A nanobody against the loops of an oyster jmjC protein

A surface built mostly from loops offers a binder an awkward mixture: exposed backbone that needs hydrogen-bond partners, aromatic rings that favor cover, and flexible charged side chains. This was the problem posed by the site on jmjC domain-containing protein 8-like from Saccostrea cucullata. All structures and binding effects described here were computed, and none was measured.

The target sequence, possibly a single domain of the protein: MTLHYKFQDGVDDSIFFLGASSSGVSFHKHADAWNRVIYGQKRWFLFPSTHTPPGGVYPGFTQMEWYDRIYPSLSGEDLPMECVQEAGEILYLPEGTYHGTINLGDTVAIGIQKKEASIETEKLFYK

The starting nanobody (VHH): EVQLVESGGGLVQAGGSLRLSCVASGITISDHVMAWYRQPPGNERDWVATIYDDETDYADSVKGRFTVSRDNAKNTLYLQMNSLEPEDTATYYCWDYDARIWGQGTLVTVSS

In silico complex, binder last:
Amino acid sequence: MTLHYKFQDGVDDSIFFLGASSSGVSFHKHADAWNRVIYGQKRWFLFPSTHTPPGGVYPGFTQMEWYDRIYPSLSGEDLPMECVQEAGEILYLPEGTYHGTINLGDTVAIGIQKKEASIETEKLFYK
Amino acid sequence: EVQLVESGGGLVQAGGSLRLSCVASGITISDHVMAWYRQPPGNERDWVATIYDDETDYADSVKGRFTVSRDNAKNTLYLQMNSLEPEDTATYYCWDYDARIWGQGTLVTVSS
């Protein structure tokens, strides 16, 4: 089971992640974000914004189930980019990157996700 | 009672269009992650489309032909299906990721 708490401060969302081993977050995408592991390890699976993850986005099954059932059959262009994030390391996710995670052991992490630009913000950038 | 009820399925000729509806009762779906799945005859349930945080994502086989949307005032999820092909024949299911519930499904048959 993965728990997260979102705390909003200005234009960014701050997120605390608490998860047991084998828990994680299903494939999805959002605005620019970074993630720092405080304790434990986090395994990441990534696809570029042009490649929808095999099995779907926010599928009706967990990331561990995806890893057990779908991942072994992938090859070639359907393989994700992968890494294991160690405690103390920071991962940056550019906007639109599809990502899913599996915790390796009990894991604590902190993330910041940028909110999408508002119409007001967009106008300021184009002045 | 919490439930999702799909409707709008039926028989349509190839090249035609249908709009499916999924009405939620007992829960509010306006900020939920919602999806459409389909199960072709004799096959496993396949992902079709997901809507979340004003984002939409589609399976490659339906991109450009299908559009997922929702009407918060009616607590309803929609799937607009255009340029239908025989391969789109399936039972279509509504899925609420946050509530972890499925609808009962609505059958779409596309004839050539």
């Amino acid at each position: 089971m993965t728990l997260h708490y979102k705390f909003q401060d200005g234009v960014d969302d701050s997120i605390f992640f608490l998860g047991a081993s084998s828990s994680g977050v299903s494939f999805h995408k959002h605005a620019d974000a970074w993630n720092r592991v405080i304790y434990g390890q986090k395994r990441w699976f990534l696809f570029p914004s042009t490649h929808t993850p095999p099995g779907g986005v926010y599928p009706g099954f967990t990331q561990m189930e995806w890893y057990d059932r779908i991942y072994p059959s992938l090859s070639g262009e359907d393989l994700p980019m992968e890494c294991v994030q160690e405690a103390g390391e920071i991962l940056y996710l550019p906007e639109g990157t599809y990502h899913g995670t599996i915790n390796l052991g009990d894991t604590v992490a902190i993330g910041i996700q940028k909110k999408e630009a508002s119409i007001e913000t967009e106008k300021l950038f184009y002045k | 009672e919490v439930q999702l009820v799909e409707s709008g399925g039926g028989l349509v000729q190839a090249g035609g269009s249908l709009r499916l509806s999924c009405v939620a009762s007992g829960i509010t779906i306006s900020d939920h992650v919602m999806a459409w799945y389909r199960q072709p005859p004799g096959n496993e349930r396949d992902w079709v489309a997901t809507i979340y945080d004003d984002e939409t994502d589609y399976a490659d086989s339906v991109k450009g032909r299908f559009t997922v949307s929702r009407d918060n005032a009616k607590n309803t999820l929609y799937l607009q299906m255009n340029s239908l092909e025989p391969e789109d024949t399936a039972t279509y299911y509504c899925w609420d990721y946050d509530a972890r519930i499925w609808g009962q499904g609505t059958l779409v048959t596309v004839s050539s």

Residues are numbered sequentially along each chain, without an antibody scheme. Every substitution was made in the binder, and each round was compared with the baseline, the best design up to then.

Round 1 tested D57N in CDR2. The aspartate formed a salt bridge with target K29, hydrogen-bonded to target Y98, and lay against that ring and target V57. The variant underperformed in silico. It could not be placed reliably on the target, perhaps because the neutral amide gave up the charge pairing used in this pose.

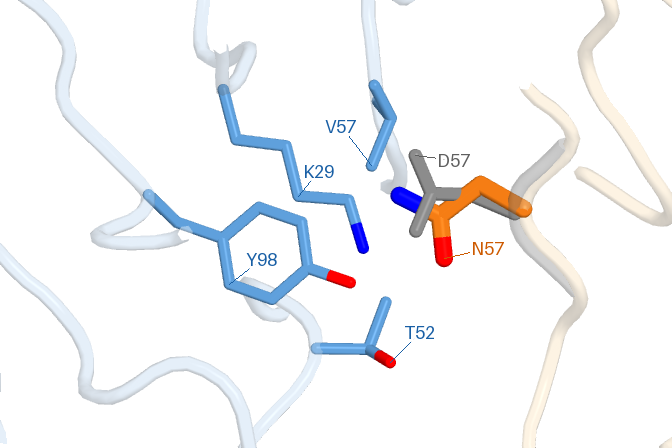
D57N beside target K29, T52, V57 and Y98, with the old side chain gray, the new one orange and target residues blue. Each close-up shows one of several predicted models, with close polar atoms joined by dashes; the discussion ignores those that don't recur across predictions.

Round 2 combined T50F+Y52K+W95Y. In CDR2, T50 hydrogen-bonded to the backbone of target V57, while Y52 touched target H28, V57 and Y58 and bonded to the K29 backbone. W95 in CDR3 covered target G60. The modelled interface deteriorated sharply, leaving no dependable pose. A lost hydroxyl or a lysine near target K29 could have contributed, but the effects were inseparable.

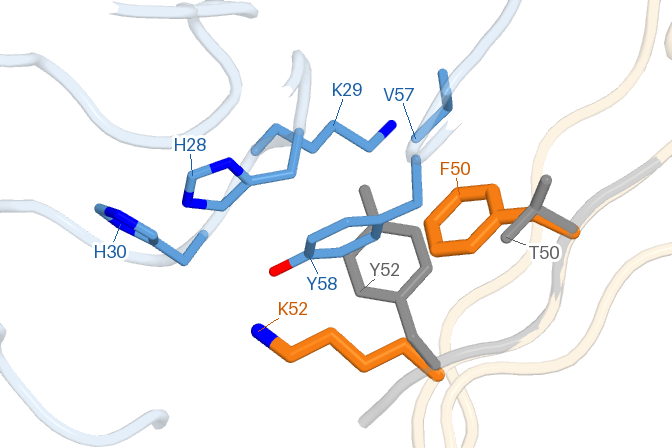
Y52K and T50F near target H28, K29, V57 and Y58.

Round 3 tried Y52D alone, replacing the ring that lay among target H28, V57 and Y58. The modelled interface improved, and Y52D entered the baseline. D52 only grazed target Y58, but contacts shifted elsewhere. Framework residues E44, W47 and W102 gained contact with target R69, G55 and G60, respectively. W47 left target V57, and binder D57 lost its K29 salt bridge and its packing against Y98. Removing the bulky ring probably let the nanobody settle differently, with more support from its framework.

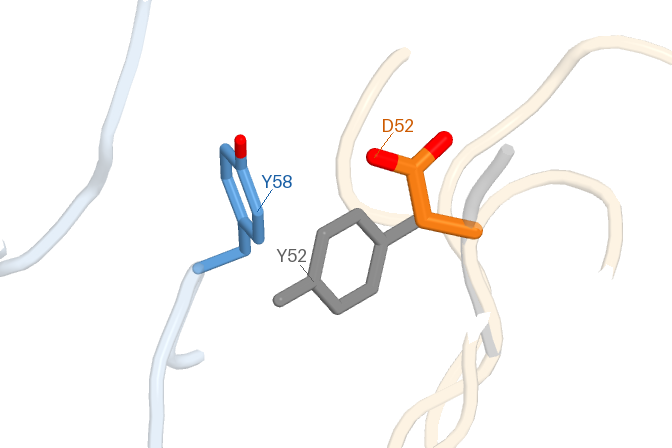
Y52D beside target Y58.

Round 4 introduced E55R+D57N+Y97F. In the new baseline, E55 of CDR2 held the salt bridge with target K29, D57 touched and hydrogen-bonded to target T52, and Y97 of CDR3 rested against target Y58. This combination underperformed badly in silico. No credible complex emerged. Arginine facing a lysine was a plausible liability, although it was not tested alone.

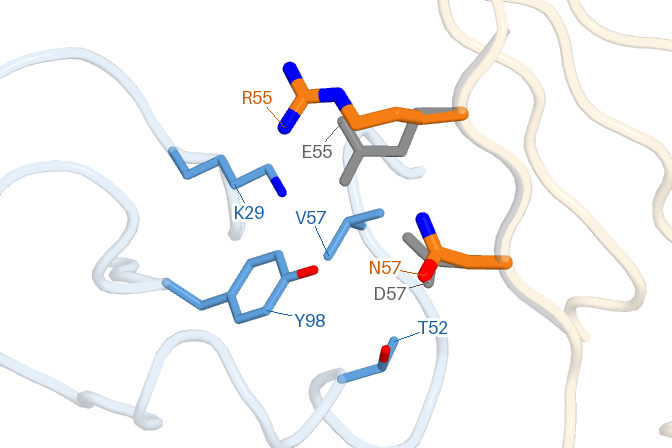
D57N and E55R near target K29, T52, V57 and Y98.

In round 5, D57G removed the side chain that met target T52. The modelled interface deteriorated severely, and the binder's position became uncertain. Glycine offered nothing to set against T52 and may also have made CDR2 too flexible.

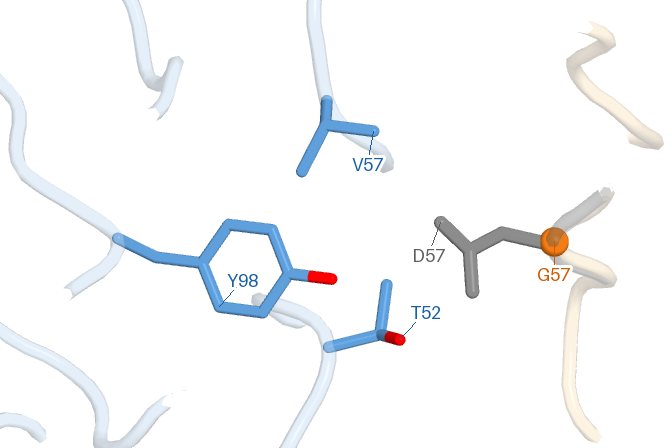
D57G near target T52, V57 and Y98.

Round 6 brought together D52W+W95V+Y97L. D52 was at the edge of target Y58 and Y97 leaned on it, while W95 bonded to its backbone and covered target P59 and G60. The design fell far behind the baseline in silico and had no trustworthy pose. Stripping both rings from this part of CDR3 and restoring bulk at binder position 52 were each possible causes.

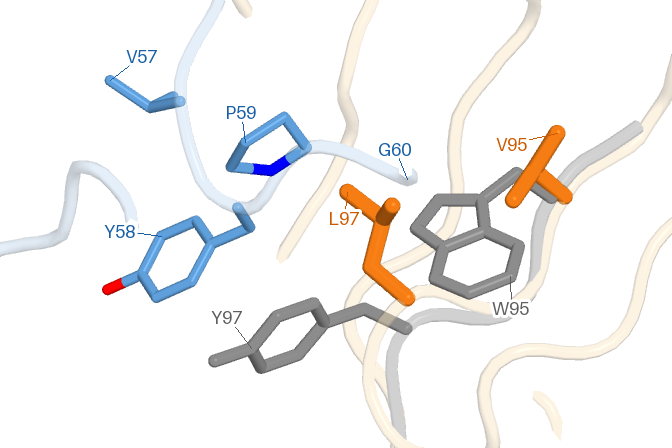
Y97L and W95V near target V57, Y58, P59 and G60.

Round 7 examined Y97I, changing only the tyrosine that lay against target Y58. A large deterioration of the modelled interface followed. The new contacts could not be assigned with confidence, but a branched aliphatic chain was probably a poor replacement for a broad, flat ring.

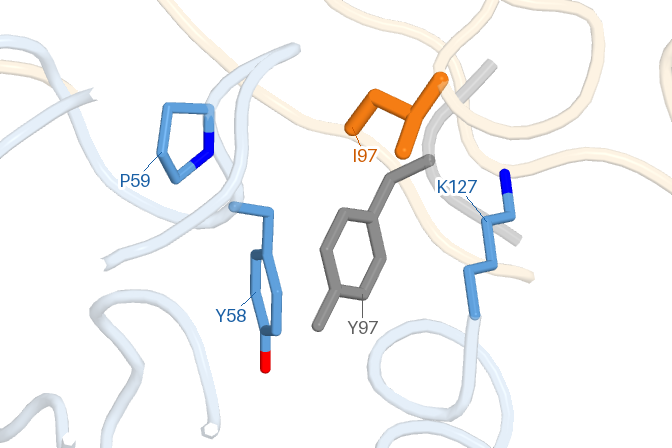
Y97I with target Y58, P59 and K127.

Round 8 tested D52N+D57E+Y97T. D52 and Y97 bordered target Y58, the former only lightly, and D57 bonded to target T52. In silico, the variant underperformed by a wide margin. Its placement was unresolved. The missing ring at binder position 97 echoed round 7, though either CDR2 change could have added to the loss.

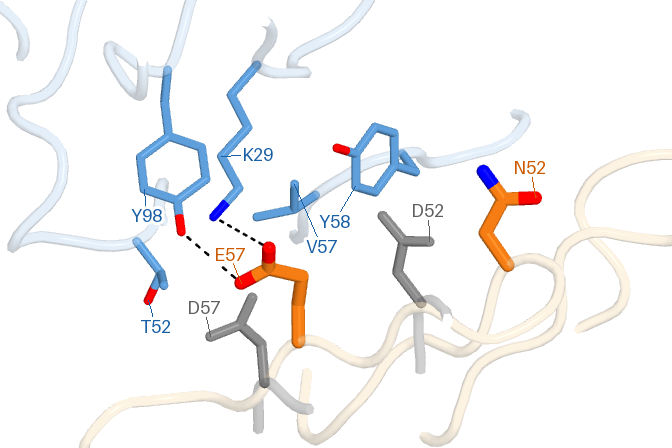
D57E and D52N near target K29, T52, V57, Y58 and Y98.

Round 9 applied E55Q+D57T+Y97M to the residues that met target K29, T52 and Y58, respectively. The modelled interface deteriorated greatly, with no convincing arrangement of the chains. Glutamine could not form a salt bridge and methionine lacked a ring, so there were at least two candidate explanations.

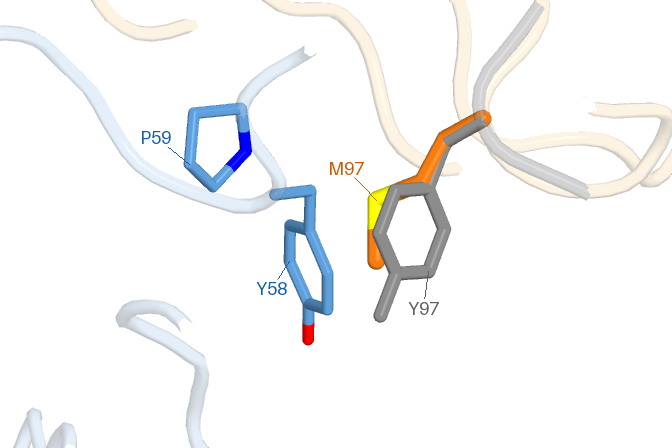
Y97M beside target Y58 and P59.

Round 10 made the single substitution T50V, where threonine now only brushed target V57 and Y58. The variant strongly underperformed in silico and yielded no reliable pose. Valine is close to threonine in shape but has a methyl in place of the hydroxyl. The result suggested that a polar group mattered beside the target backbone, even though the baseline contact looked slight.

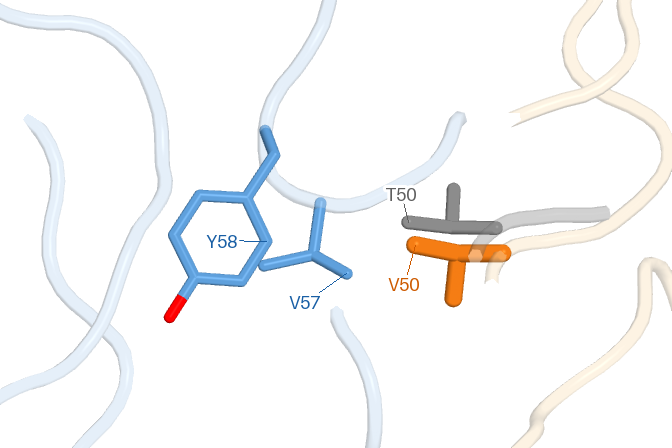
T50V beside target V57 and Y58.

Round 11 combined V33A+D57E+Y97F. V33 in CDR1 and Y97 both touched target Y58, and D57 met target T52. Here the modelled interface deteriorated markedly. Without a settled pose, reduced cover for Y58 could not be distinguished from the effect of a longer acid or a missing tyrosine hydroxyl.

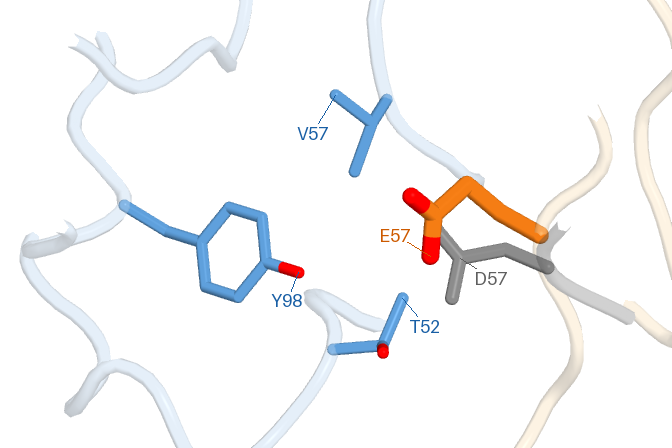
D57E near target T52, V57 and Y98.

Round 12 isolated W95Y. The tryptophan spanned target P59 and G60 and hydrogen-bonded to the Y58 backbone. Tyrosine underperformed it heavily in silico, and the complex was poorly defined. Glycine leaves the backbone open to a flat ring, and the indole probably supplied both broad cover and a well-placed NH donor, a geometry that a phenol could not copy.

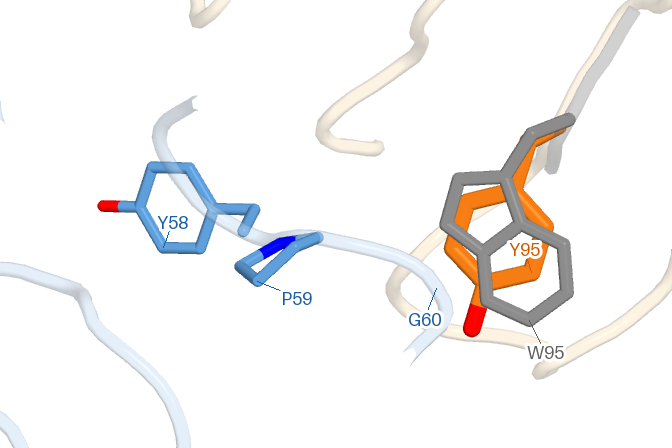
W95Y against target Y58, P59 and G60.

Round 13 tried T50S+E55D+D57T. T50 skimmed target V57 and Y58, E55 paired with target K29, and D57 bonded to target T52. The modelled interface deteriorated. S50 hydrogen-bonded to the backbone of target V57 and D55 kept the salt bridge, whereas T57 made only faint contact with target V57 and Y98. Losing the T52 contact may have outweighed the new bond, but none of these substitutions was isolated.

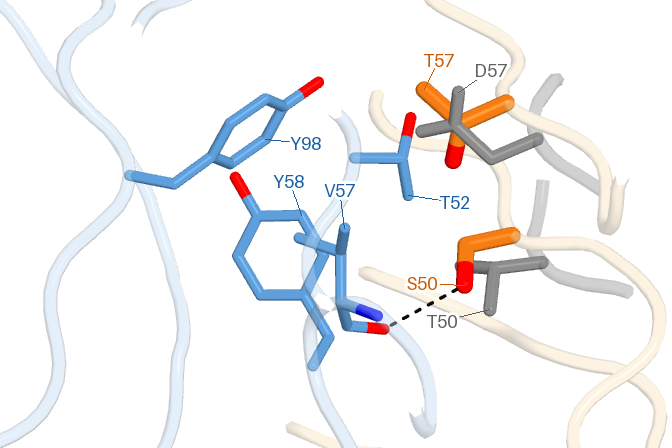
D57T and T50S near target T52, V57, Y58 and Y98.

In round 14, T50G deleted the side chain next to target V57 and Y58. The design underperformed substantially in silico, and its binding mode was indeterminate. Glycine, like valine, lacked a hydroxyl, which supported the inference that this position needed one.

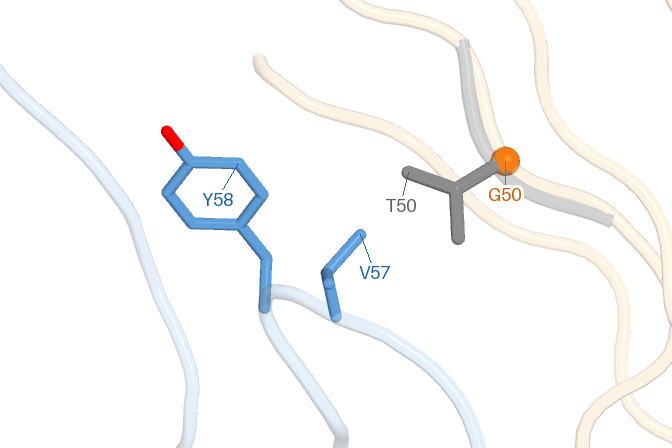
T50G beside target V57 and Y58.

Round 15 tested D57V, replacing the aspartate that touched and hydrogen-bonded to target T52. The variant outperformed the baseline in silico, and D57V was carried forward with Y52D. The valine lightly touched target T52, V57 and Y98, so neither a charge nor a side-chain hydrogen bond was required here. A compact nonpolar group may have been easier to shield from water than an acid that had lost its salt bridge, though such light contacts explained the gain only partly.

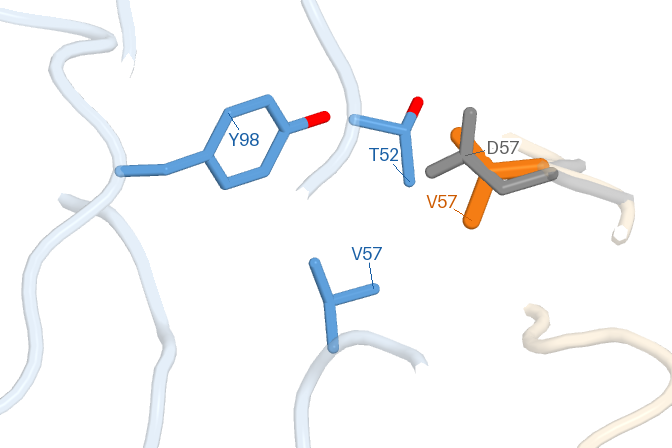
D57V among target T52, V57 and Y98.

Round 16 introduced V33Y, enlarging the CDR1 residue that rested on target Y58. The modelled interface deteriorated steeply. No pose was secure enough to show why the ring was unfavorable in this background.

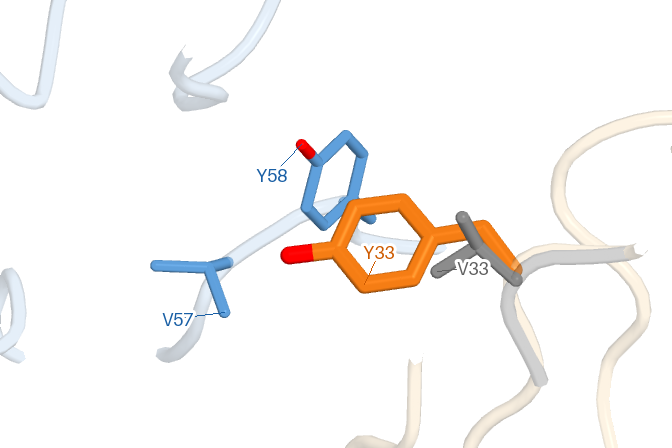
V33Y near target V57 and Y58.

Round 17 combined T50I+E55A+Y97F. In this baseline T50 lay against target V57 and bonded to its backbone, E55 paired with target K29, and Y97 touched target Y58. The result was severe underperformance in silico, without a well-defined complex. Losing the hydroxyl at binder position 50 fitted the earlier pattern, but the salt bridge and the tyrosine hydroxyl had been removed too.

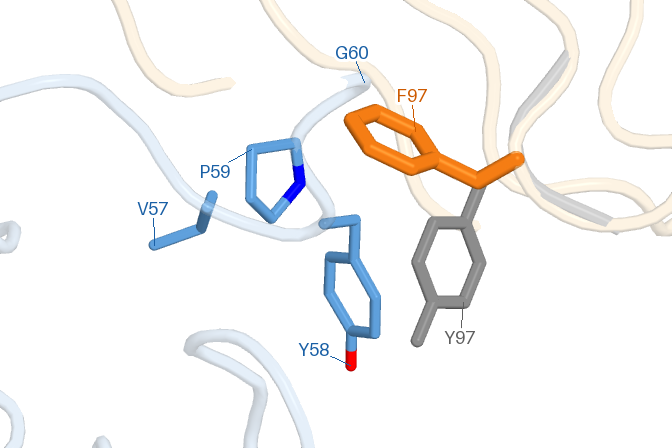
Y97F near target V57, Y58, P59 and G60.

Round 18 tested S30E+V33Y+A99Y. V33 touched target Y58, while S30 in CDR1 and A99 in CDR3 made no persistent contact with the target. The modelled interface improved, and all three substitutions were kept. Y33 lay against target Y58, and neither E30 nor Y99 engaged the target consistently. Since V33Y alone had been strongly unfavorable, one or both companions apparently changed its context, perhaps by shaping the loops. The contacts did not reveal how.

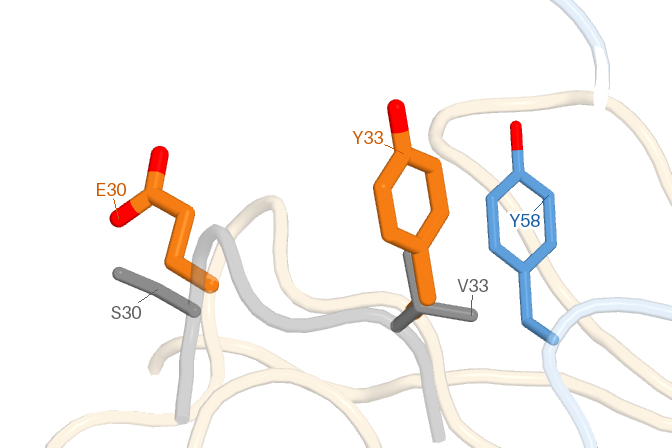
V33Y and S30E with target Y58.

The best design overall carried S30E+V33Y+Y52D+D57V+A99Y. It far outperformed the starting nanobody in silico, and its interface was predicted with confidence.

Its sequence: EVQLVESGGGLVQAGGSLRLSCVASGITIEDHYMAWYRQPPGNERDWVATIDDDETVYADSVKGRFTVSRDNAKNTLYLQMNSLEPEDTATYYCWDYDYRIWGQGTLVTVSS

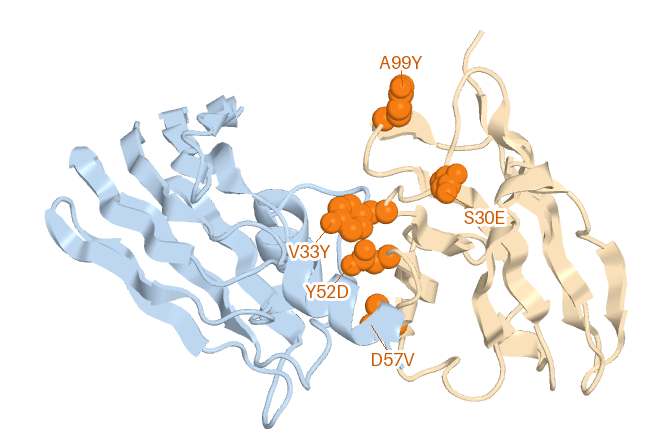
The final complex, with the target pale blue, the binder pale orange and side chains that differ from the start as orange spheres.

The predictions favored a binder that covered the target loop from G55 to F61 with rings and hydrogen-bonded to its backbone. Binder W95 served target Y58, P59 and G60, and binder Y97 and Y33 lay against Y58, with Y33 favored only alongside E30 and Y99. Binder position 50 appeared to need a small hydroxyl-bearing side chain for the backbone of target V57. Aspartate was preferred to tyrosine at binder position 52, and valine then suited position 57, beside target T52.

The framework carried much of the remaining modelled interface. Its Y37, W47 and W102 lined the same target loop, R45 met target F61 and R69, and E44 also touched R69. Binder acids D46 and E55 paired with target R69 and K29, respectively, although neither was varied alone. The predictions argued against glycine at binder positions 50 and 57, a nonpolar residue at 50, tyrosine in place of W95, and an aliphatic chain in place of Y97.